Side-chain replacements in an antibody Fv against a DNA polymerase sliding clamp

The target was DNA polymerase sliding clamp 1 (pcn1) from Pyrobaculum aerophilum.

Target sequence: MAKQVLTYIDAKEFAYIIDSISVLVEEANFLIRNDGLYLRALDVSRTAMVDLAIPKESFEEFPEVEELRFGLNFKELKKLLRRVKKGDKISMEFEEGRVRIKLIGKSVRSIVVPSIEVVGEELPTPKVVYTAMVKAASDVLATAVKDADAVADEVKFEASEEALIISASSDKGEVEVKLDKNSELVYEFDVKEPASARFSLEYLVDITSKTSKISDIVTIELATAKPIYLSFDIPAGGKISYFIAPRVE

Starting Fv, with VH and VL each numbered sequentially: VH: QVQLQQSGPGLVKPSQTLSLTCAISGDSVSSNSAAWNWIRQSPSRGLEWLGRTYYRSKWYNDYAESVKSRITINPDTSKNQFSLQLNSVTPEDTAVYYCARDEGSQASMEDFFGTGAFDIWGQGTMVTVSS VL: DIQMTQSPSSLSASVGDRVTITCRTSQSISSYLNWYQQKPGKAPKLLIYAASSLQSGVPSRFSGSGSGTDFTLTISSLQPEDFATYYCQQSYTFGQGTKVEIK

Co-folded model of the target and the binder:
């Protein structure tokens, strides 16, 4: 008898993961394989991609399947997850055409949602050779992009051997945030060659705000005129990450 | 209108170097939205991608594993051209050689998935490797 | 490493016919599959990119569809100038070709 249940011990963390994905998309397919849970999706404008990988070892209970694909609507799922309390577990049981979701705490609440047909592309990994990597406090990046958003609709990231500079400029003003390689808030700094690119702020504020609730550390990877790569390690294991296409010069 | 014009000898002796040039008009070899490719075609192997060169603040190359040890693709910005050199050729390298532009979708993630869509092609050069 | 197989290898058709050519990939990697037309002695010409997007200047009778491992090129009403060999391509790999001949 095939067991088709996954259980994640930290329901609140899972809720933050869903909240972070939903910045880009209203619905997407999850893919369960024998080694983990995966999701990859593009936003409607096709300028940003989210990538989720959670190994099976991060789950208290994980299905024994070769492959199971299911689509969920995140607007509805987020409504359910607002009721999650600290200490709750979340369990998902996969049935034909539906998913039974349990929030397991002092009481057990069980809700059934449809598994939907999400029309989507199977997305390859972007072919980018990154030349600059910075690990930093995630709230510093969140603050920097929020400051940039106050004055402009795009932000410039410049990595040099000495610092990462995040800047924005418009008729309203100018913002510059400098993350010096020796700062206490910079945990790793590896710039093989300088990198510079500009990005839309459309998603960056929400991405960084939501993901800072998952991880205190962001890994930022840059190459000139290439998508920025932002990755966030999940405390229970795995990673949520984003690619954002650069603005054309 | 972007056009690619190929030139180079059509006969090369075994063990020598095959050299071809592709001249670009209507676009720049240093365009930051394009990549410049060599592709060959033979009856026995069909269409076979060999490699590309492209500029994104500096020059990059990607080469097919089958020829990686023998191939060089170089841009020439002053002439707005790019070249193919394939060393140590054998009769199995006999093919029609094409240069081609790869230009992805505009300002989107699709530009970076490596779609490999070749929208502009040169006219082709038949290269025979024979004594 | 992706292997690509087109079906059929050749077909005969008349002007006005609906023609369907399929391309099957060995792995489900991407929906970014491209279609080309090639006439004898000429370079390939891009028709469809990213599975279903029509290249500029290509007649609307050409369409592409599919995802996963199965992709289709359709010519809704074959014209005299459409007799050619058609290739699919994903990443840096091409199919073996489908020759469309006049009946």
């Amino acid at each position: 008898m095939a067991k088709q249940v996954l259980t994640y011990i930290d329901a609140k963390e899972f809720a933050y993961i869903i909240d972070s994905i939903s910045v880009l998309v209203e619905e997407a397919n999850f893919l369960i394989r024998n080694d983990g849970l995966y999701l990859r999706a593009l936003d409607v404008s096709r300028t940003a991609m989210v990538d989720l990988a959670i190994p099976k070892e991060s789950f208290e209970e994980f299905p024994e399947v070769e492959e199971l694909r299911f689509g969920l609507n995140f607007k509805e799922l987020k409504k359910l997850l607002r009721r999650v309390k600290k200490g709750d577990k979340i369990s998902m049981e996969f049935e034909e055409g539906r998913v039974r979701i349990k929030l397991i705490g002092k009481s057990v609440r069980s809700i059934v949602v449809p598994s939907i047909e999400v029309v989507g592309e199977e997305l390859p990994t972007p072919k980018v050779v990154y030349t600059a990597m910075v690990k930093a406090a995630s709230d510093v990046l969140a603050t920097a992009v929020k400051d940039a958003d106050a004055v402009a609709d795009e932000v410039k990231f410049e990595a040099s051997e000495e610092a990462l500079i995040i800047s924005a400029s418009s008729d309203k003003g100018e913002v510059e945030v400098k993350l010096d390689k020796n700062s206490e808030l910079v945990y790793e700094f590896d710039v093989k060659e300088p990198a510079s690119a500009r990005f839309s702020l459309e998603y960056l504020v929400d991405i960084t705000s939501k993901t800072s609730k998952i991880s205190d550390i962001v890994t930022i990877e840059l190459a000139t005129a290439k998508p920025i790569y932002l990755s966030f390690d999940i405390p229970a294991g795995g990673k949520i990450s984003y690619f954002i296409a650069p603005r054309v010069e | 209108q972007v056009q690619l014009q190929q030139s180079g000898p059509g006969l090369v002796k075994p063990s020598q170097t095959l050299s071809l040039t592709c001249a670009i008009s209507g676009d720049s070899v240093s365009s930051n939205s394009a990549a410049w490719n060599w592709i060959r075609q033979s009856p026995s192997r069909g269409l076979e991608w060999l490699g590309r060169t492209y500029y994104r603040s500096k020059w990059y190359n990607d080469y097919a594993e089958s020829v990686k040890s023998r191939i060089t693709i170089n841009p020439d910005t002053s002439k707005n051209q790019f070249s193919l050199q394939l060393n140590s050729v054998t009769p199995e390298d006999t093919a029609v050689y094409y240069c081609a532009r790869d230009e992805g979708s505009q300002a989107s993630m699709e530009d970076f998935f490596g779609t490999g869509a070749f929208d502009i092609w040169g006219q082709g050069t038949m290269v025979t490797v024979s004594s | 490493d992706i292997q690509m197989t087109q079906s059929p290898s050749s077909l005969s058709a008349s002007v006005g016919d609906r023609v369907t050519i399929t391309c099957r990939t060995s792995q489900s990697i991407s929906s970014y599959l491209n279609w080309y037309q090639q006439k004898p002695g000429k370079a390939p010409k891009l028709l469809i990119y990213a599975a279903s997007s029509l290249q500029s200047g290509v007649p609307s009778r050409f369409s592409g569809s599919g995802s996963g491992t199965d992709f289709t090129l359709t010519i809704s009403s074959l014209q005299p100038e459409d007799f050619a060999t058609y290739y699919c391509q994903q990443s840096y790999t091409f199919g073996q070709g489908t020759k469309v001949e006049i009946k």

All structures and binding outcomes were predicted by computation, and none was measured.

1. VH F112Y + VH T115P left the antibody as unlikely to bind as the starting design, by the model. The replacements added a hydroxyl to an aromatic ring and a backbone-restricting proline, both in CDR-H3. Neither antibody could be placed reliably on the target, and the starting design remained the baseline.

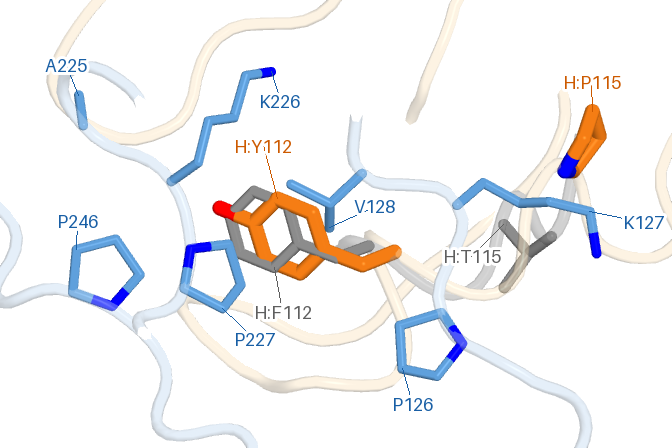
VH F112Y + VH T115P near target Pro126, Lys127, Val128 and Pro227, with old side chains in gray, new ones in orange and target residues in blue. Throughout, dashed lines are the polar contacts of just the one model drawn; the text counts only contacts that most of the models share.

2. With VH G104T + VH S105P + VH F112Y, the modelled likelihood of binding hardly changed. Threonine and proline would be expected to stiffen the early part of CDR-H3, but the binding geometry stayed uncertain. The variant was set aside.

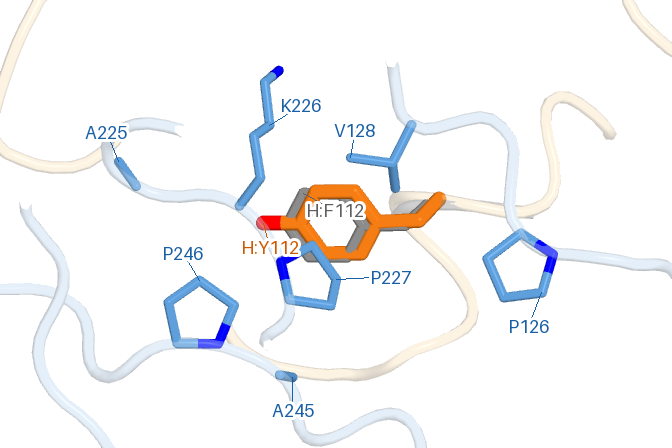
VH F112Y with target Pro126, Val128, Lys226, Pro227 and Pro246.

3. VH F112Y + VL S28R made binding slightly more likely, by the model. Here the CDR-H3 tyrosine came with a long, positively charged side chain in CDR-L1. The complex was still too uncertain to trace the gain to a contact, and neither replacement had been tried alone. Both entered the baseline.

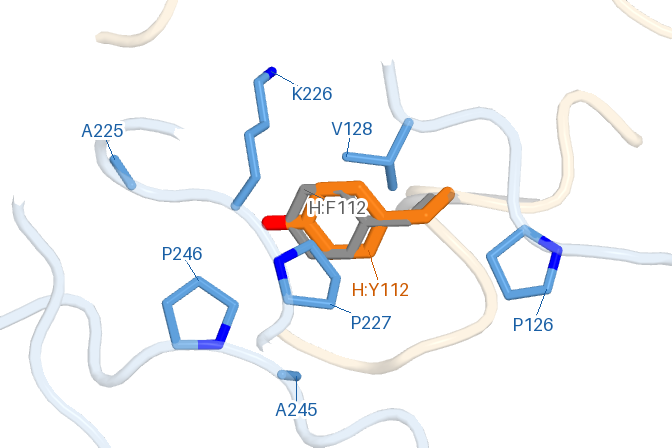
VH F112Y among target Pro126, Val128, Pro227, Ala245 and Pro246.

4. The model judged VH G114D + VH T115S + VL R28S less likely to bind. The variant put an acid in place of a flexible CDR-H3 glycine, trimmed the adjacent threonine and removed the CDR-L1 arginine. No dependable contacts were available to explain the loss, and the baseline stood.

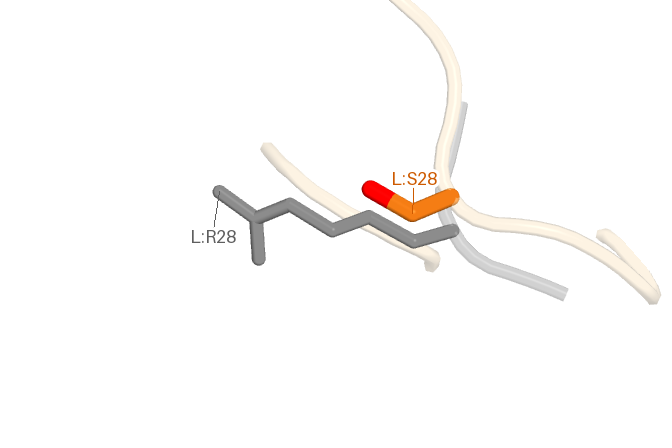
VL R28S, with the old binder superimposed on the new pose and no target residue close enough to draw.

5. VH A107R + VL R28S was slightly less likely to bind, by the model. Adding an arginine to CDR-H3 while removing one from CDR-L1 preserved the net charge, which suggested that overall charge alone did not decide the outcome. Placement on the target remained unresolved, and the variant was dropped.

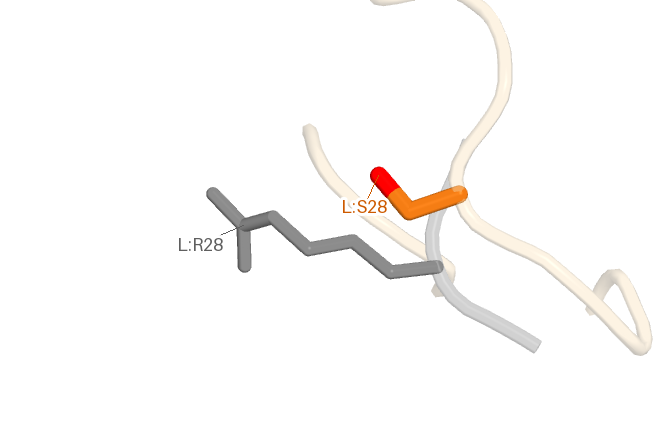
VL R28S in an overlay of the old binder on the new pose, with no target residue within drawing range.

6. The single replacement VH Y60F made the antibody slightly more likely to bind, by the model. With the hydroxyl gone from this CDR-H2 ring, a credible complex emerged, in which VH Phe60 lay against target Ala225 and Lys226. A phenyl ring suits an alanine methyl group and the hydrocarbon stem of lysine, although there were no reliable tyrosine contacts for comparison. The variant became the baseline.

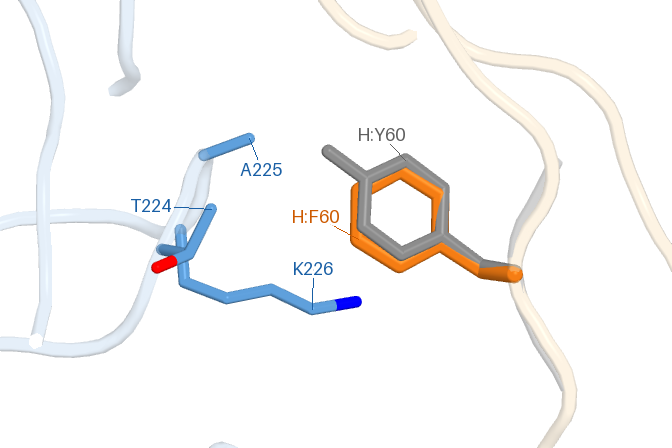
VH Y60F beside target Thr224, Ala225 and Lys226, with the old binder laid onto the new pose.

7. For VH F60Y + VH N61D + VL R28S, the model found binding less likely. In the baseline, VH Phe60 touched target Ala225 and Lys226, VL Arg28 formed salt bridges with target Glu67 and Glu122, and VH Asn61 in CDR-H2 had no persistent partner. The variant lost its defined placement and was rejected, with no single replacement identifiable as the cause.

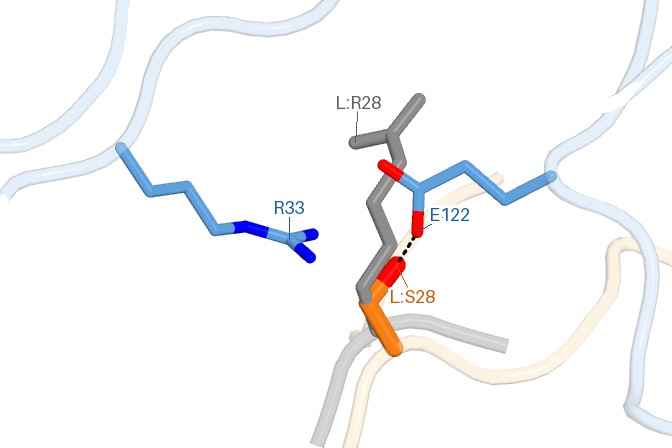
VL R28S with target Arg33 and Glu122, the old binder superimposed on the new pose.

8. VH F60Y + VH M109I + VL R28S lowered the modelled likelihood of binding. VH Met109 of CDR-H3 had occupied a largely nonpolar pocket formed by target Leu42, Thr47, Ala48, Pro126, Pro227, Phe243, Ile244 and Ala245, with a main-chain hydrogen bond to target Arg46. The variant could not be positioned with confidence. Branched isoleucine may have fitted less well than flexible methionine, but the two reversions could also have explained the loss. The baseline was retained.

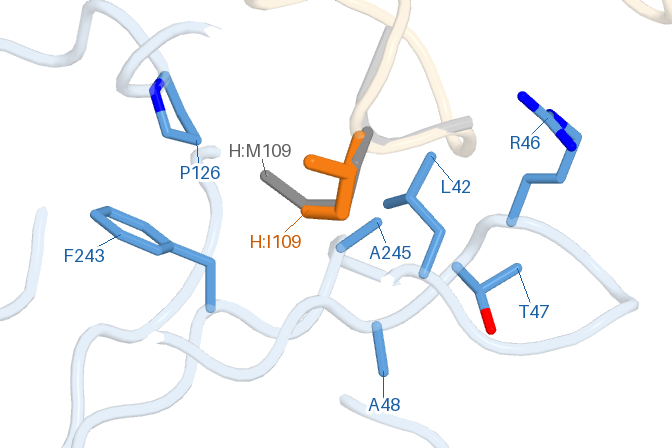
VH M109I amid target Leu42, Arg46, Thr47, Ala48, Pro126, Phe243 and Ala245.

9. VL R28S on its own was less likely to bind, by the model. The arginine had paired with target Glu67 and Glu122, despite the nearby positive charge of target Arg33, whereas serine left the complex ill defined. At this stage the salt bridges plausibly helped to hold a marginal interface together. VL Arg28 stayed.

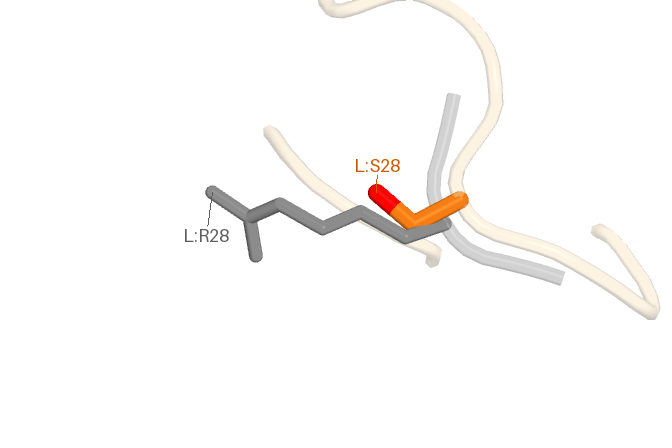
VL R28S after overlaying the old binder on the new pose, with no target residue near enough to show.

10. The variant VH F60Y + VH T115R + VL R28S came out less likely to bind in the model and was discarded. VH Thr115 had rested against target Pro124, which offered no charge to complement an arginine. No trustworthy arrangement was found for the variant, however, and VL R28S alone had already been unfavorable, so the effect of VH Arg115 remained unknown.

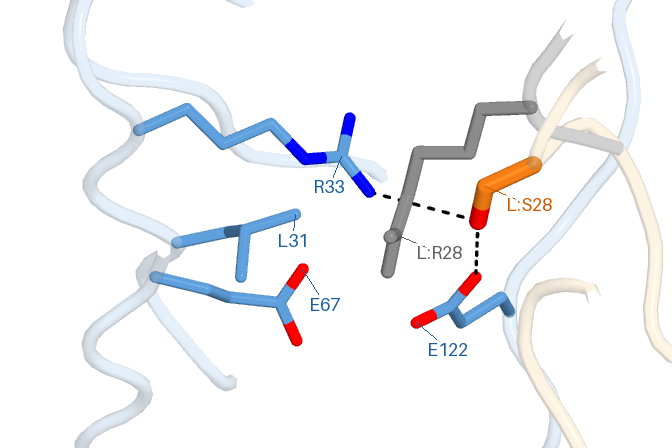
VL R28S with target Leu31, Arg33, Glu67 and Glu122.

11. VH D111E made the antibody far more likely to bind, by the model. The replacement lengthened an acidic CDR-H3 side chain by one methylene group, yet neither form held a steady contact with the target. Elsewhere, VH Gln106 gained contact with target Pro246, and VL Arg28 lost its salt bridge to target Glu67. These shifts did not explain so large a gain, and an effect on loop conformation was only a possibility. VH Glu111 was carried forward.

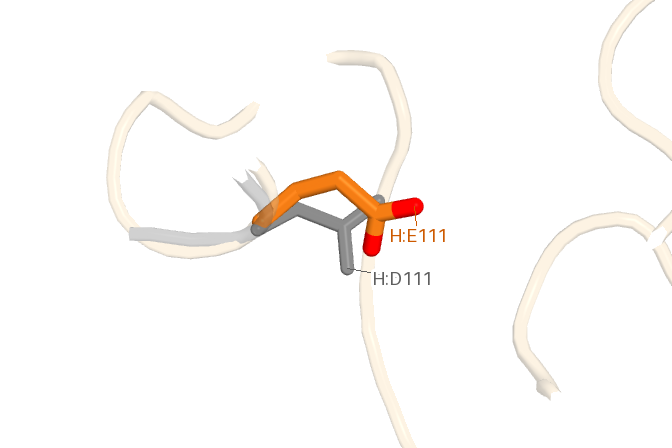
VH D111E, with no target residue close enough to draw.

12. Applied to this baseline, VL R28S left binding about as likely as before, by the model. A serine hydrogen bond replaced the salt bridge to target Glu122, and the close approach of like charges at target Arg69 disappeared. VL Ile29 gained contact with target Pro124, and VL Ser31 hydrogen-bonded to the backbone of target Glu122, while VH Gln106 and VH Met109 lost touch with target Val248 and Ile244, respectively. The arginine apparently mattered less once VH Glu111 was present, but the baseline was not changed.

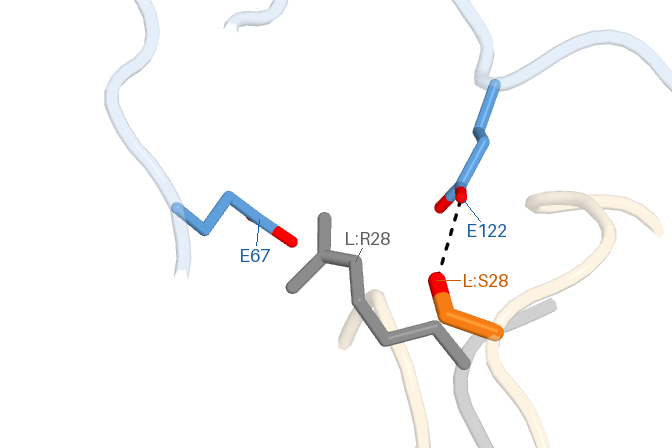
VL R28S beside target Glu67 and Glu122.

13. VH E110D + VH Y112V made little difference to the modelled likelihood of binding. In CDR-H3, the shorter acid kept the salt bridge to target Arg46 but no longer packed against it. VH Val112 preserved the main-chain hydrogen bond to target Lys127 and the contacts with target Val128 and Pro227, while exchanging target Lys226 and Pro246 for Pro126. Among other shifts, VH Gln106 gained a hydrogen bond to the backbone of target Arg247, and VL Arg28 switched from target Glu122 to Glu121. The retained charge and backbone pairing seemed to matter more than side-chain size. Neither replacement was adopted.

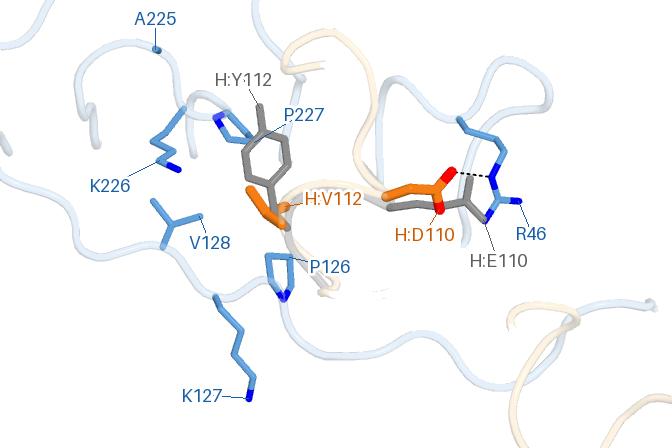
VH E110D + VH Y112V with target Arg46, Pro126, Lys127, Val128 and Pro227.

14. By the model, VH F60Y + VL A50Y was more likely to bind. VH Tyr60 kept the contact with target Lys226 and added a hydrogen bond to the backbone of target Thr224, whereas VL position 50, in CDR-L2, had no lasting contact before or after. The new bond offered a plausible explanation, but the replacements were not separated, and phenylalanine had been slightly preferred in the earlier setting of variant 6. Both tyrosines joined the baseline.

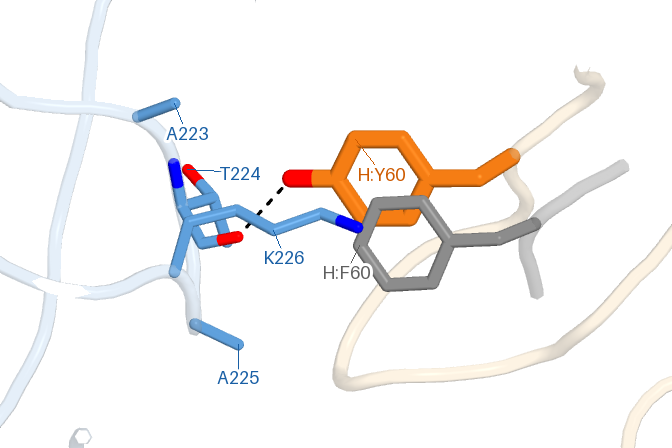
VH F60Y beside target Ala223, Thr224, Ala225 and Lys226.

15. With VH F113V, binding became far less likely, by the model. This CDR-H3 phenylalanine had nestled among target Leu42, Met49, Leu123, Pro124 and Pro126, and with valine no convincing complex remained. Valine is also hydrophobic, so the patch probably required the reach and broad surface of the ring. VH Phe113 was kept.

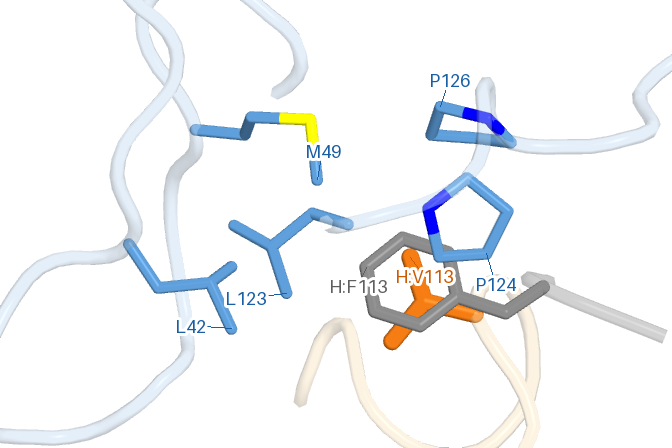
VH F113V among target Leu42, Met49, Leu123, Pro124 and Pro126.

16. VH E111D + VL R28S + VL Y50K gave an antibody that the model found far less likely to bind. Of the replaced residues, only VL Arg28 had steadily engaged the target, pairing with its Glu121 while lying near its Arg69. The variant had no well-defined placement and was not kept. Variants 9 and 11 pointed to the return of VH Asp111, especially alongside VL Ser28, as a likely contributor, while the effect of VL Lys50 could not be separated.

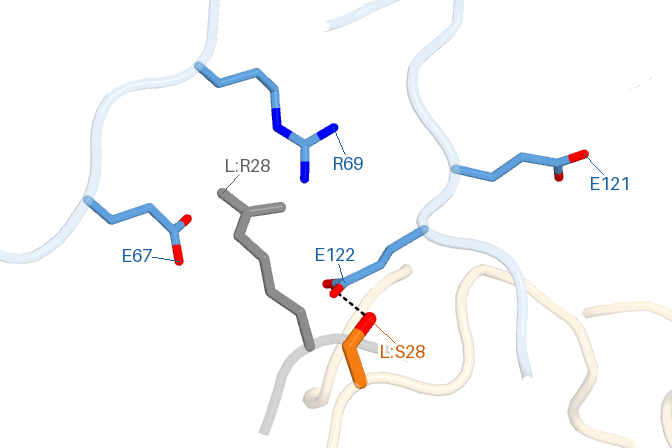
VL R28S with target Glu67, Arg69, Glu121 and Glu122.

17. After VH T115V, the modelled likelihood of binding was essentially unchanged. Threonine had only grazed target Pro124, and the similarly shaped but nonpolar valine made no regular contact. VL Gly68 gained a hydrogen bond from its backbone to target Glu121, VL Tyr92 gained packing and a hydrogen bond with target Lys127, and VH Met109 lost contact with target Ile244. The threonine hydroxyl appeared dispensable, and the baseline remained as it was.

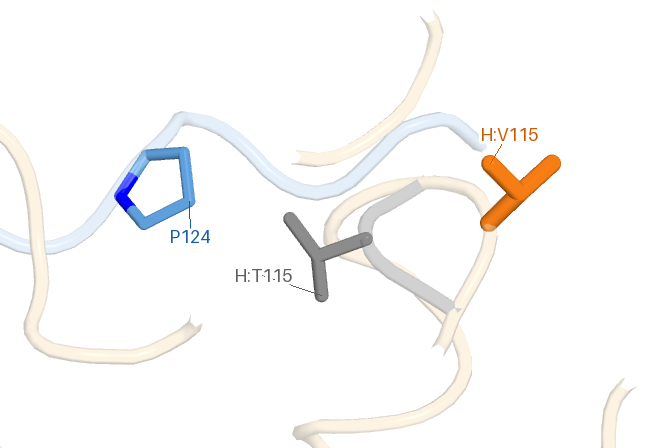
VH T115V near target Pro124.

18. VH Q106P + VH T115V + VH G116D was more likely to bind, by the model. Within CDR-H3, VH Pro106 kept the glutamine's contact with target Val248 but not that with target Pro246, and neither VH Val115 nor VH Asp116 steadily touched the target. VH Asn32 of CDR-H1 also reached target Val248, while VH Tyr112 lost contact with target Lys226. The contacts did not clearly account for the gain. Since VH T115V alone had been neutral, adding proline or removing glycine may have helped by restricting the loop. All three replacements were carried forward.

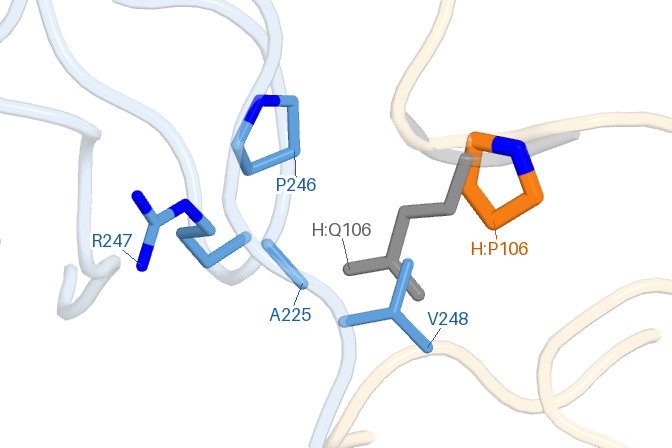
VH Q106P with target Ala225, Pro246, Arg247 and Val248.

Variant 18 was the best design overall, with a confidently predicted interface, and by the model it was far more likely to bind than the starting Fv. It differed from the start by VH Q106P + VH D111E + VH F112Y + VH T115V + VH G116D + VL S28R + VL A50Y.

Final sequence: VH: QVQLQQSGPGLVKPSQTLSLTCAISGDSVSSNSAAWNWIRQSPSRGLEWLGRTYYRSKWYNDYAESVKSRITINPDTSKNQFSLQLNSVTPEDTAVYYCARDEGSPASMEEYFGVDAFDIWGQGTMVTVSS VL: DIQMTQSPSSLSASVGDRVTITCRTSQRISSYLNWYQQKPGKAPKLLIYYASSLQSGVPSRFSGSGSGTDFTLTISSLQPEDFATYYCQQSYTFGQGTKVEIK

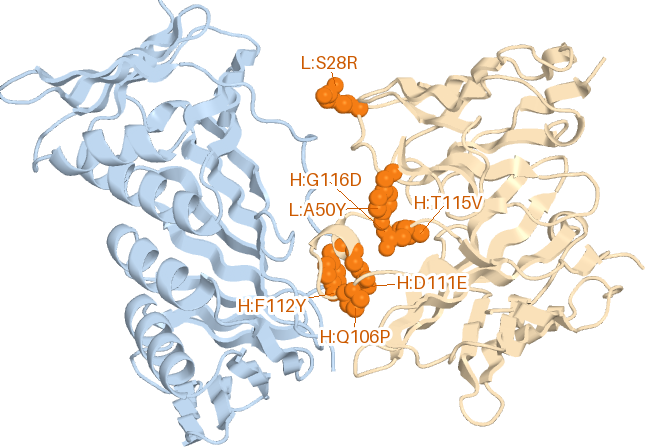
The whole final complex, with the target in pale blue, the binder in pale orange and the side chains that differ from the start as orange spheres.

The predictions favored a binder that set hydrophobic CDR-H3 side chains into the target surface around Leu42 and Pro126. VH Met109 filled the pocket extending to target Phe243, and VH Phe113 covered the adjoining patch at target Met49 and Leu123. The case for a large nonpolar side chain at VH 113 came from an isolated replacement, whereas that for methionine at VH 109 rested mainly on its contacts. Beside these anchors, VH 110 supplied an acid for target Arg46, and VH 112 paired its backbone with target Lys127. Glutamate with tyrosine, or aspartate with valine, served about equally well there.

Around this core, the favored design matched the target's polar groups. In CDR-H2, VH Tyr54 hydrogen-bonded to target Lys226, VH Lys58 paired with target Glu193, and VH Tyr60 bonded to the backbone of target Thr224. In CDR-L1, VL Arg28, Ser30 and Ser31 offered positive charge and hydrogen bonds to the acidic target loop at Glu121 and Glu122. The predictions also strongly favored glutamate at VH 111, despite its lack of a steady target contact, and favored VH Pro106, Val115 and Asp116 as a set. They argued against shrinking VH Phe113 to valine, shortening VH Glu111 to aspartate, and giving up VL Arg28 while that aspartate was present.